The target is the curli assembly protein CsgC from Pseudomonas.

Target sequence: MIDVSQLSLSIDAQRHGEAVLIRPQLQSPTPLTLQYRMTVRQSSASGTSSINQSGDLQSGAAGSLVTLSMPSGASCQVHLQVFQDDKLLKEADSDCE

Starting nanobody, numbered sequentially rather than by an antibody scheme: QVQLQESGGGLVQAGGSLRLSCTTSGRLSDNYILSWFRQAPGEEREFVGAIILEVDDTYYADSVKGRFTISRDNAKNTFYLQMNSLKTEDTAVYYCAAVLIQSVINAKEDYYWGQGTQVTVSS

The two are predicted to dock like this:
């Protein structure tokens, strides 16, 4: 049984040049691995797009890096969800600043 | 300690091509971003493009997209900037740089820089 109140879910996002580097993070007092889905939605003058990444996210370890080209004037939003047995346990949001 | 050395700069006519090389002091781990920057006299240093080694992805400033390409040769500890369709506004000192991905994520400016190589594009 997972105590959701003890999970810490966060999104590291930082611009470098004309890209944003995004990495999901999971912390837990006991080691565990959860399934995750991360959606990155980008908005710019030319329209909107989204990137979906999913997989396993291990507590205490850095998640897989996502990179996104971010032209001048573009913005982005990141939504991160973690699951056990297809049940949503926790979610987080961040912008790409 | 990461040491970088650029080579391949020179004089070229507009519309021409030039390839710059950056040799590192040893094989860099996949934890690095390798980048090219440039600086014209009286201007701030401007991002040109980068390769993120963990994911082997490249990205570029809008001003050079479609004209410049970054590649690497891990056996030679070297990465390249292929510059095509050069314009006079590409005239600058070009620097290669290396930074840990985690340093960028932590918003730290712990770059290692080369000495620079001059590129001059004449009309």
């Amino acid at each position: 049984m997972i105590d959701v109140s003890q999970l810490s879910l966060s999104i590291d996002a930082q611009r470098h040049g004309e890209a944003v580097l995004i990495r999901p993070q999971l912390q837990s007092p006991t080691p565990l691995t959860l399934q995750y889905r991360m959606t990155v939605r980008q908005s710019s003058a030319s329209g909107t797009s989204s990137i979906n990444q999913s997989g396993d996210l291990q507590s205490g370890a850095a998640g897989s890096l996502v990179t996104l080209s971010m032209p001048s004037g573009a913005s982005c939003q990141v939504h991160l969800q973690v699951f056990q047995d297809d049940k949503l346990l926790k979610e987080a949001d961040s912008d790409c600043e | 300690q990461v040491q970088l050395q650029e080579s391949g700069g020179g004089l070229v006519q507009a519309g021409g091509s030039l390839r710059l090389s950056c040799t590192t002091s040893g094989r860099l781990s996949d934890n690095y971003i390798l980048s090219w920057f440039r600086q014209a006299p009286g201007e701030e240093r401007e991002f040109v493009g980068a390769i993120i080694l963990e994911v082997d992805d490249t990205y570029y400033a809008d001003s050079v997209k479609g004209r410049f390409t970054i590649s690497r040769d891990n056996a030679k500890n070297t990465f390249y900037l292929q510059m095509n369709s050069l314009k006079t506004e590409d005239t600058a000192v070009y620097y290669c740089a290396a930074v840990l991905i985690q340093s960028v994520i932590n918003a730290k400016e712990d770059y290692y820089w080369g000495q620079g190589t001059q590129v001059t594009v004449s009309s």

All structures and binding effects here are computed predictions, not measurements.

## Variant 1: V104L/A107M

In the binder's CDR3, V104 rests against target H16, while A107 grazes target Q14. Does V104L/A107M compromise predicted binding relative to the starting design, our first baseline?

Yes, it does, so the baseline stays. The variant cannot be placed reliably on the target. Larger side chains may crowd this patch, though either change could be responsible.

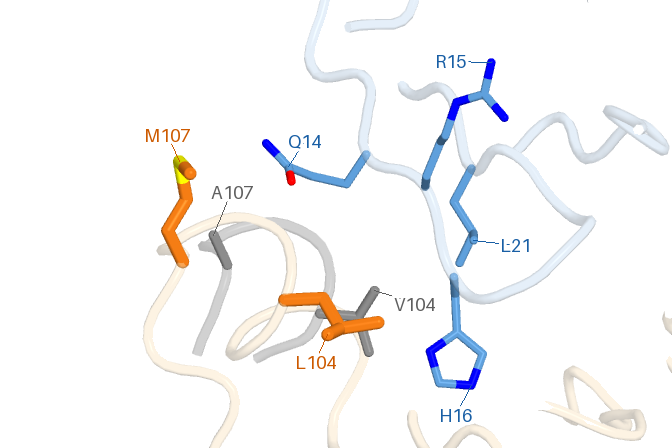
V104L/A107M near target Q14, R15, H16 and L21, with old side chains in gray, new ones in orange and target residues in blue. The close-ups each come from a single predicted structure, whose polar contacts are dashed; some don't hold up in repeat predictions, and the text doesn't count them.

## Variant 2: Q102E/I105L

Also in CDR3, Q102 has no steady partner, and I105 lies against target D12. Would you expect Q102E/I105L to raise affinity, lower it or leave it alone?

Predicted affinity rises, and this becomes the baseline. E102 forms a salt bridge with target R23, while L105 spreads across target D12, L21 and R23. Both the complementary charge and leucine's different branching may help.

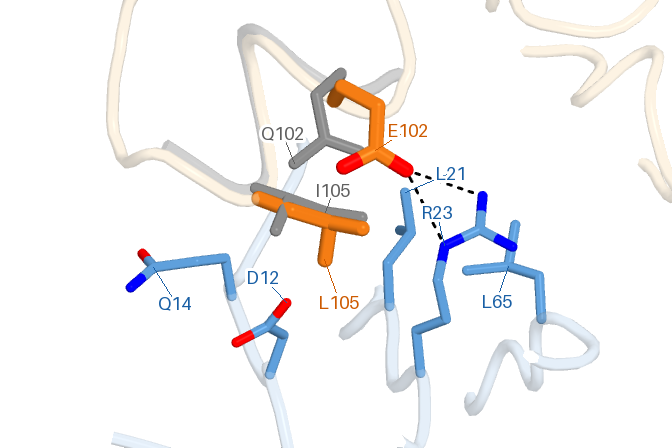
Q102E/I105L beside target D12, L21 and R23.

## Variant 3: E102W/V104S

E102W/V104S replaces the glutamate paired with target R23 and the valine against target H16. What is the verdict on binding?

Very unfavorable: predicted binding is far weaker, and no dependable arrangement emerges. Tryptophan cannot form the salt bridge, and serine offers less nonpolar surface than valine, so either loss could matter.

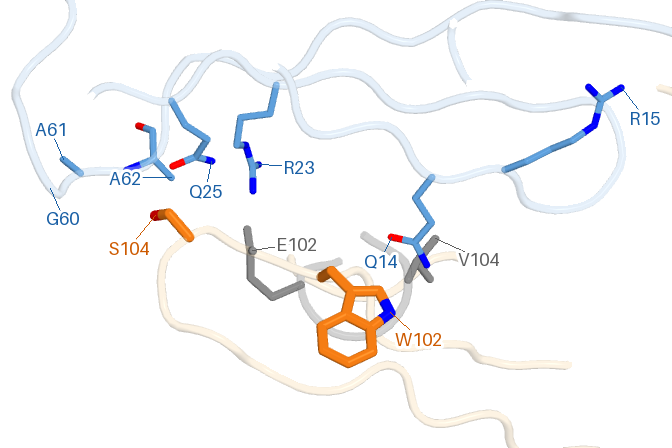
E102W/V104S with target Q14, R15, R23 and Q25.

## Variant 4: I101Y/V104H

In CDR3, I101 touches target L65 and V104 touches target H16. Does putting aromatic rings at both positions, with I101Y/V104H, hurt modelled binding?

Yes, severely, and the binder's placement becomes uncertain. The bulkier, more polar rings may fit poorly where aliphatic side chains sit in the baseline.

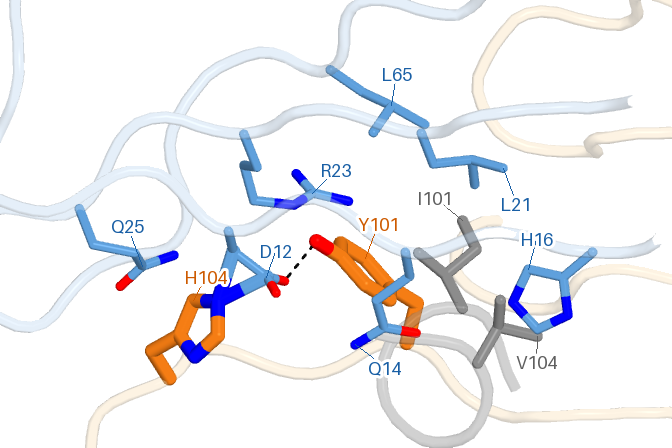
I101Y/V104H among target H16, L21 and L65.

## Variant 5: D57T/A107H

D57 in CDR2 hydrogen-bonds to target T67, and A107 brushes target Q14. Is D57T/A107H enhancing, neutral or detrimental?

It is about neutral for predicted affinity, and the baseline stays. H107 lies against target Q14 and hydrogen-bonds to it, and binder V104 also reaches that residue. However, T57 only skims target T67, and framework D62 loses its backbone hydrogen bond to target E18. The gains and losses plausibly cancel.

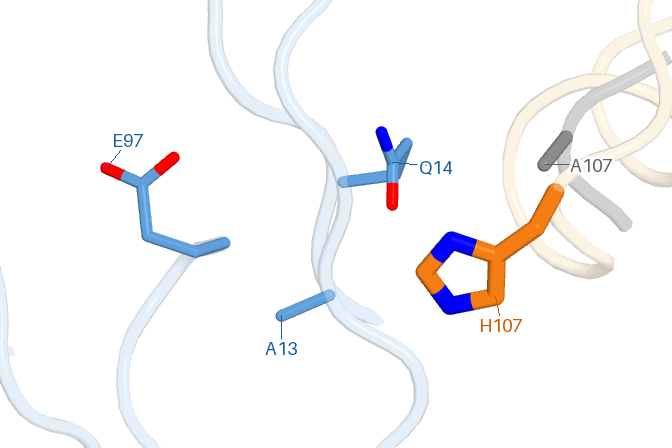
A107H near target A13, Q14 and E97.

## Variant 6: I33N/V104L

I33 in CDR1 and V104 in CDR3 both lean on target H16. How would you judge I33N/V104L?

Predicted binding is far weaker, with no trustworthy model of the complex. Making one neighbor of the histidine polar and enlarging the other may spoil the fit around its ring. V104L also appears in variant 1, but neither pairing isolates it.

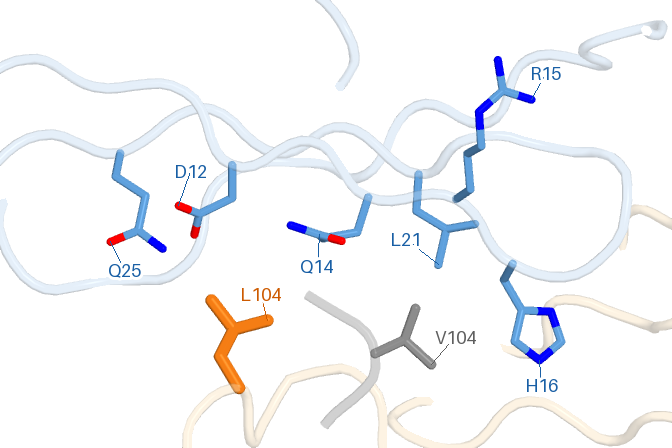
V104L laid onto the earlier design's pose, near target Q14, H16 and L21.

## Variant 7: I52T/E109R

I52 in CDR2 sits against target L21 and T67, while E109 in CDR3 makes no lasting contact. Does I52T/E109R weaken predicted binding?

No, it improves it, and both changes enter the baseline. R109 hydrogen-bonds to target Q14 and the backbone of target R15. T52 now meets target L65, and binder D57 settles against target T67. Arginine's reach and hydrogen-bond donors offer a likely explanation, though its share cannot be separated from threonine's.

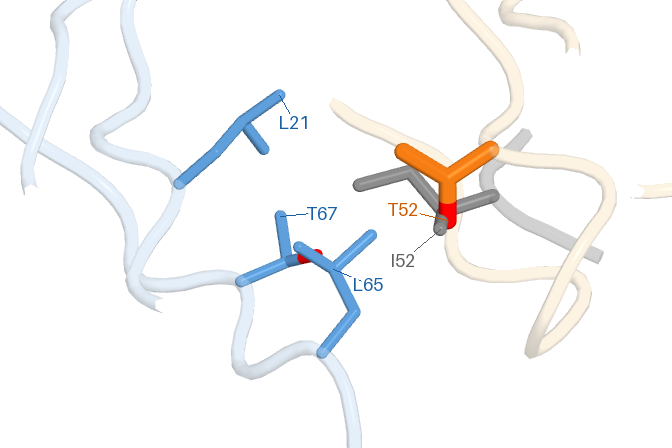
I52T beside target L21, L65 and T67.

## Variant 8: T52I/L105S

Binder T52 contacts target L65, and L105 covers target D12, L21 and R23. Does T52I/L105S move affinity up, down or hardly at all?

Predicted affinity falls steeply, and the binder finds no convincing position. Earlier baselines accommodate isoleucine at 52, so suspicion falls mainly on serine, which is probably too small and polar to replace leucine.

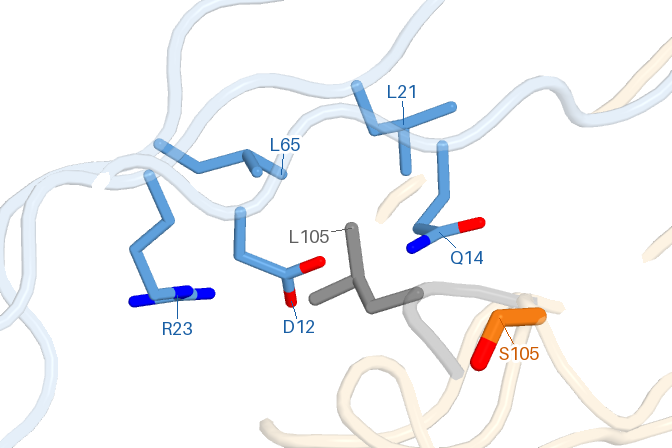
L105S with target D12, L21 and R23.

## Variant 9: Y59R/L105W

Y59 in CDR2 hydrogen-bonds to target H16 and lies against target H16, A19, L21 and T67. Binder L105 occupies the patch around target L21. What is your verdict on Y59R/L105W?

Strongly unfavorable: computed binding is far weaker, and the new contacts cannot be read reliably. Arginine may be a poor substitute for tyrosine's broad ring, while tryptophan may overfill the leucine's space.

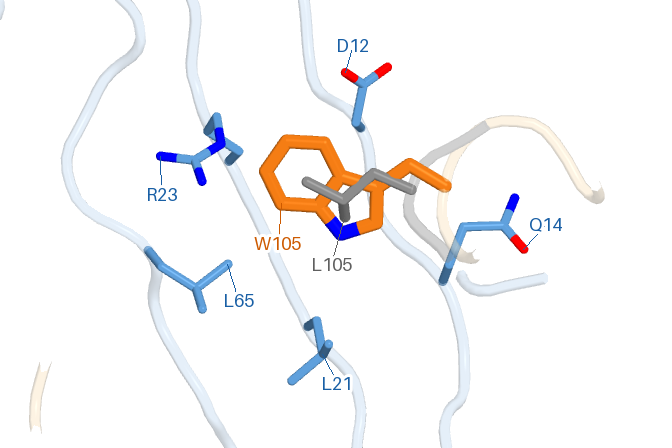
L105W laid onto the earlier design's pose, near target D12, L21 and R23.

## Variant 10: A107G/R109F

Binder A107 lightly touches target Q14, while R109 hydrogen-bonds to target Q14 and the R15 backbone. Does A107G/R109F compromise predicted binding?

No, it roughly matches the baseline, which is kept. F109 lies against target Q14 and H16, binder V104 gains contact with that glutamine, and G107 still only grazes it. Aromatic packing may compensate for the lost hydrogen bonds.

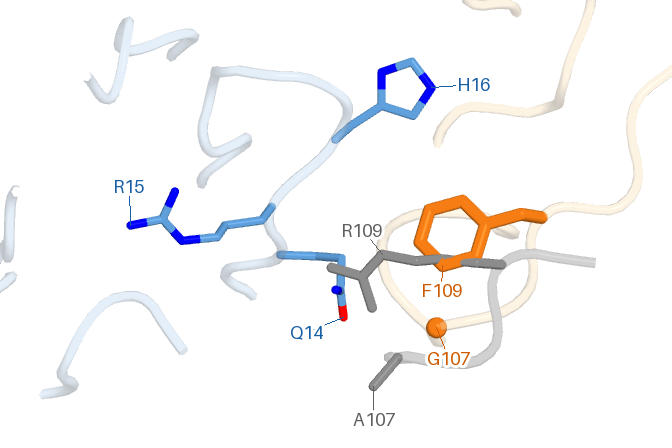
A107G/R109F beside target Q14, R15 and H16.

## Variant 11: V104Q/Y111N

Within CDR3, V104 presses on target H16 and Y111 hydrogen-bonds to it. Would you class V104Q/Y111N as helpful, neutral or harmful?

It is very harmful to predicted affinity, leaving the bound arrangement unresolved. Asparagine can form hydrogen bonds but probably lacks tyrosine's reach, and glutamine brings a longer, polar side chain to a nonpolar contact.

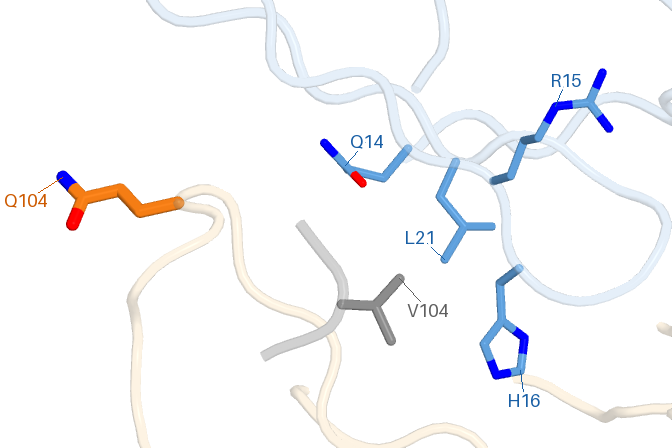
V104Q laid onto the earlier design's pose, with target Q14, R15, H16 and L21.

## Variant 12: Y59Q/Y111H

Binder Y59 and Y111 both hydrogen-bond to target H16, and Y59 also covers nearby strand residues. How does binding fare with Y59Q/Y111H?

It is predicted to be far weaker, and no reliable complex emerges. Both replacements can still form hydrogen bonds, which suggests that tyrosine's size and geometry matter at one or both positions.

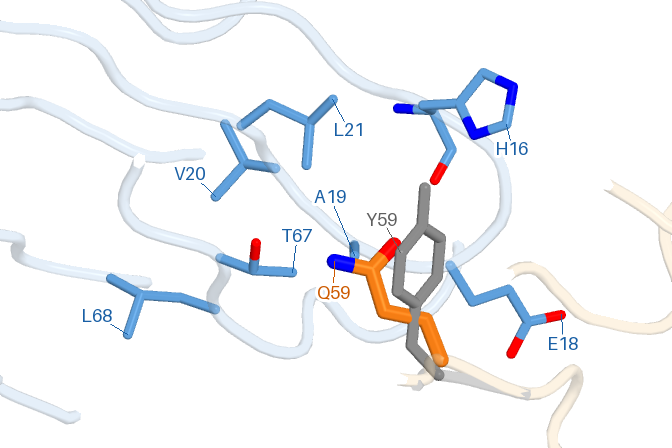
Y59Q laid onto the earlier design's pose, near target H16, A19, L21 and T67.

## Variant 13: D57Q/L105D

Binder D57 rests on target T67, and L105 on target D12, L21 and R23. Does D57Q/L105D set predicted binding back?

Yes, a long way, and the binder's position is unclear. Aspartate at 105 removes nonpolar surface and would put a negative charge near target D12. That is a plausible cause, although D57Q may contribute.

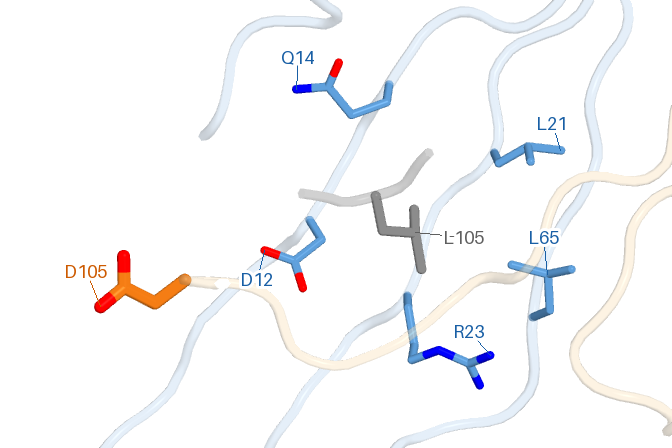
L105D laid onto the earlier design's pose, beside target D12, L21 and R23.

## Variant 14: L105K/A107N

L105K/A107N puts a positive charge in place of the leucine on target D12, L21 and R23, and an amide in place of the alanine skimming target Q14. Is the effect enhancing, neutral or detrimental?

It is strongly detrimental to modelled affinity. K105 contacts target Q14 instead of the leucine's patch, and N107 has no steady partner. Binder E102 is no longer near the like-charged target D12, but loses its salt bridge to target R23. Binder R109 also loses its hydrogen bond to target Q14. Lysine seems ill suited to this patch despite the acidic neighbor.

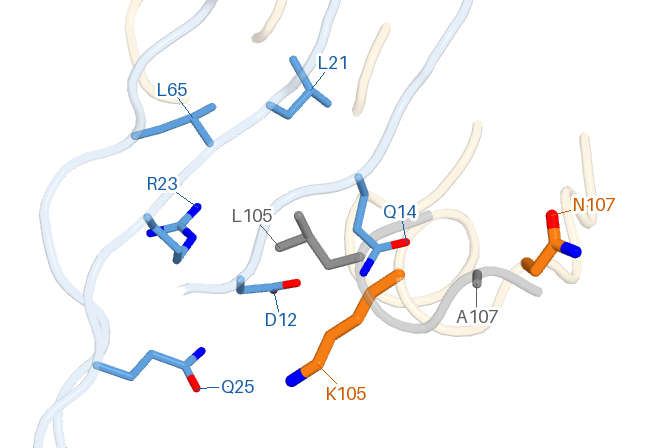
L105K/A107N among target D12, Q14, L21 and R23.

## Variant 15: T52V/D57A

In CDR2, T52 lies against target L65 and D57 against target T67. What verdict would you give T52V/D57A?

Favorable: predicted binding is stronger, and this becomes the baseline. V52 only brushes target L21, L65 and T67, and A57 just reaches target T67. Elsewhere, binder S35 gains a hydrogen bond to target H16, and binder E54 and V55 settle onto target L65. Target H16 loses its hydrogen bond with binder Y59 and its contact with V104, while binder E102 is no longer close to target D12.

The benefit may be indirect, with compact nonpolar side chains letting the loop seat differently.

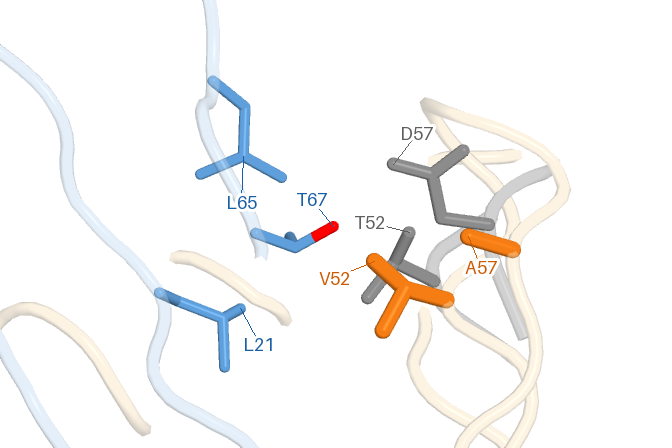
T52V/D57A near target L21, L65 and T67.

## Variant 16: A107R/R109M

Binder A107 still grazes target Q14, and R109 hydrogen-bonds to target Q14 and the R15 backbone. Does A107R/R109M cost any predicted affinity?

Yes, so the baseline stays. R107 lies against target Q14 and hydrogen-bonds to it and to the backbone of target E97. Binder M109 and V104 touch target Q14, and L105 reaches target A13. These additions may not offset losing R109's hydrogen bonds and bringing binder E102 back near the negative charge of target D12.

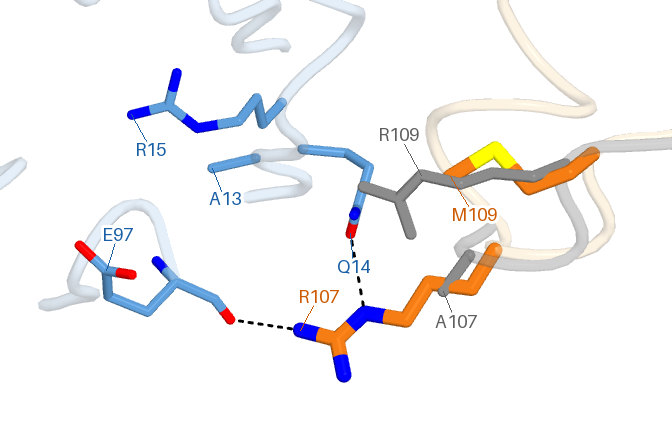
A107R/R109M with target A13, Q14, R15 and E97.

## Variant 17: V99S/L105N

In CDR3, V99 makes glancing contact with target H16, while L105 covers target D12, L21 and R23. Would you expect V99S/L105N to strengthen, preserve or weaken binding?

Predicted binding weakens greatly, so neither change is kept. S99 still skims target H16, but N105 has no steady contact, and the binder shifts. Binder F47, V52 and R109 gain contact with target H16, L21 and Q14, respectively. Meanwhile, binder I33 leaves target L21, V55 leaves target L65, and S35 loses its hydrogen bond to target H16. Losing the leucine anchor is the likelier cause.

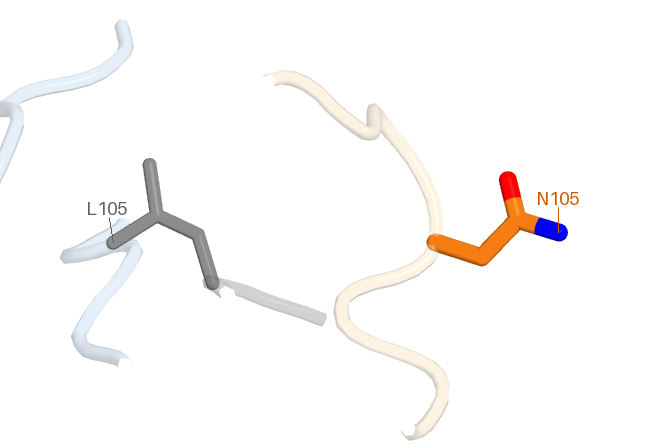
L105N, with the earlier binder laid onto this variant's pose.

## What CsgC asks of a binder

Variant 15 is the best design overall. It carries I52V/D57A/Q102E/I105L/E109R relative to the start and is predicted to bind far better, with a confidently modelled interface.

Its sequence: QVQLQESGGGLVQAGGSLRLSCTTSGRLSDNYILSWFRQAPGEEREFVGAIVLEVDATYYADSVKGRFTISRDNAKNTFYLQMNSLKTEDTAVYYCAAVLIESVLNAKRDYYWGQGTQVTVSS

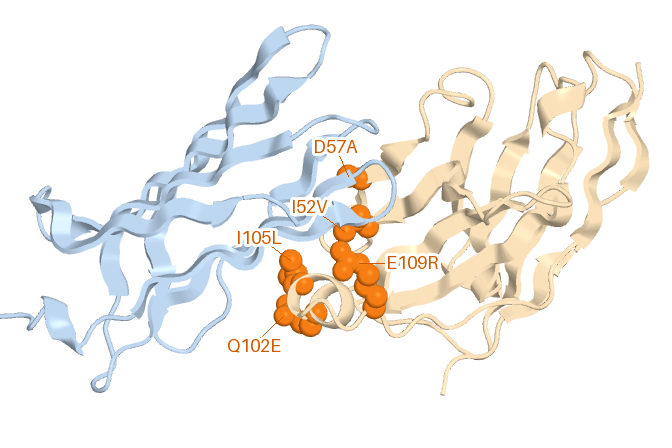
The whole final complex, with the target in pale blue, the binder in pale orange and side chains that differ from the start as orange spheres.

The predictions favor leucine at binder position 105, against target D12, L21 and R23, with glutamates at binder 54 and 102 pairing with that arginine. Around target H16, they favor the binder's nonpolar I33 and hydrogen-bonding S35 and Y111. Binder Y59 lies across target A19 and T67 to S69, hydrogen-bonding to that strand, while V55 and I101 supply nonpolar contact with target L65. Framework F47 and D62 meet the target loop at G17 and E18.

Compact nonpolar residues are favored as a pair at binder 52 and 57. Arginine at 109 suits target Q14 and the R15 backbone, though phenylalanine does about as well alongside G107. Extra contacts from binder 107 bring no net predicted gain in the pairs tried.

The predictions argue against polar, charged or oversized residues at binder 105, and against replacing V104, Y59 or Y111. Because every change comes paired with another, these patterns are firmer than the blame on any single substitution.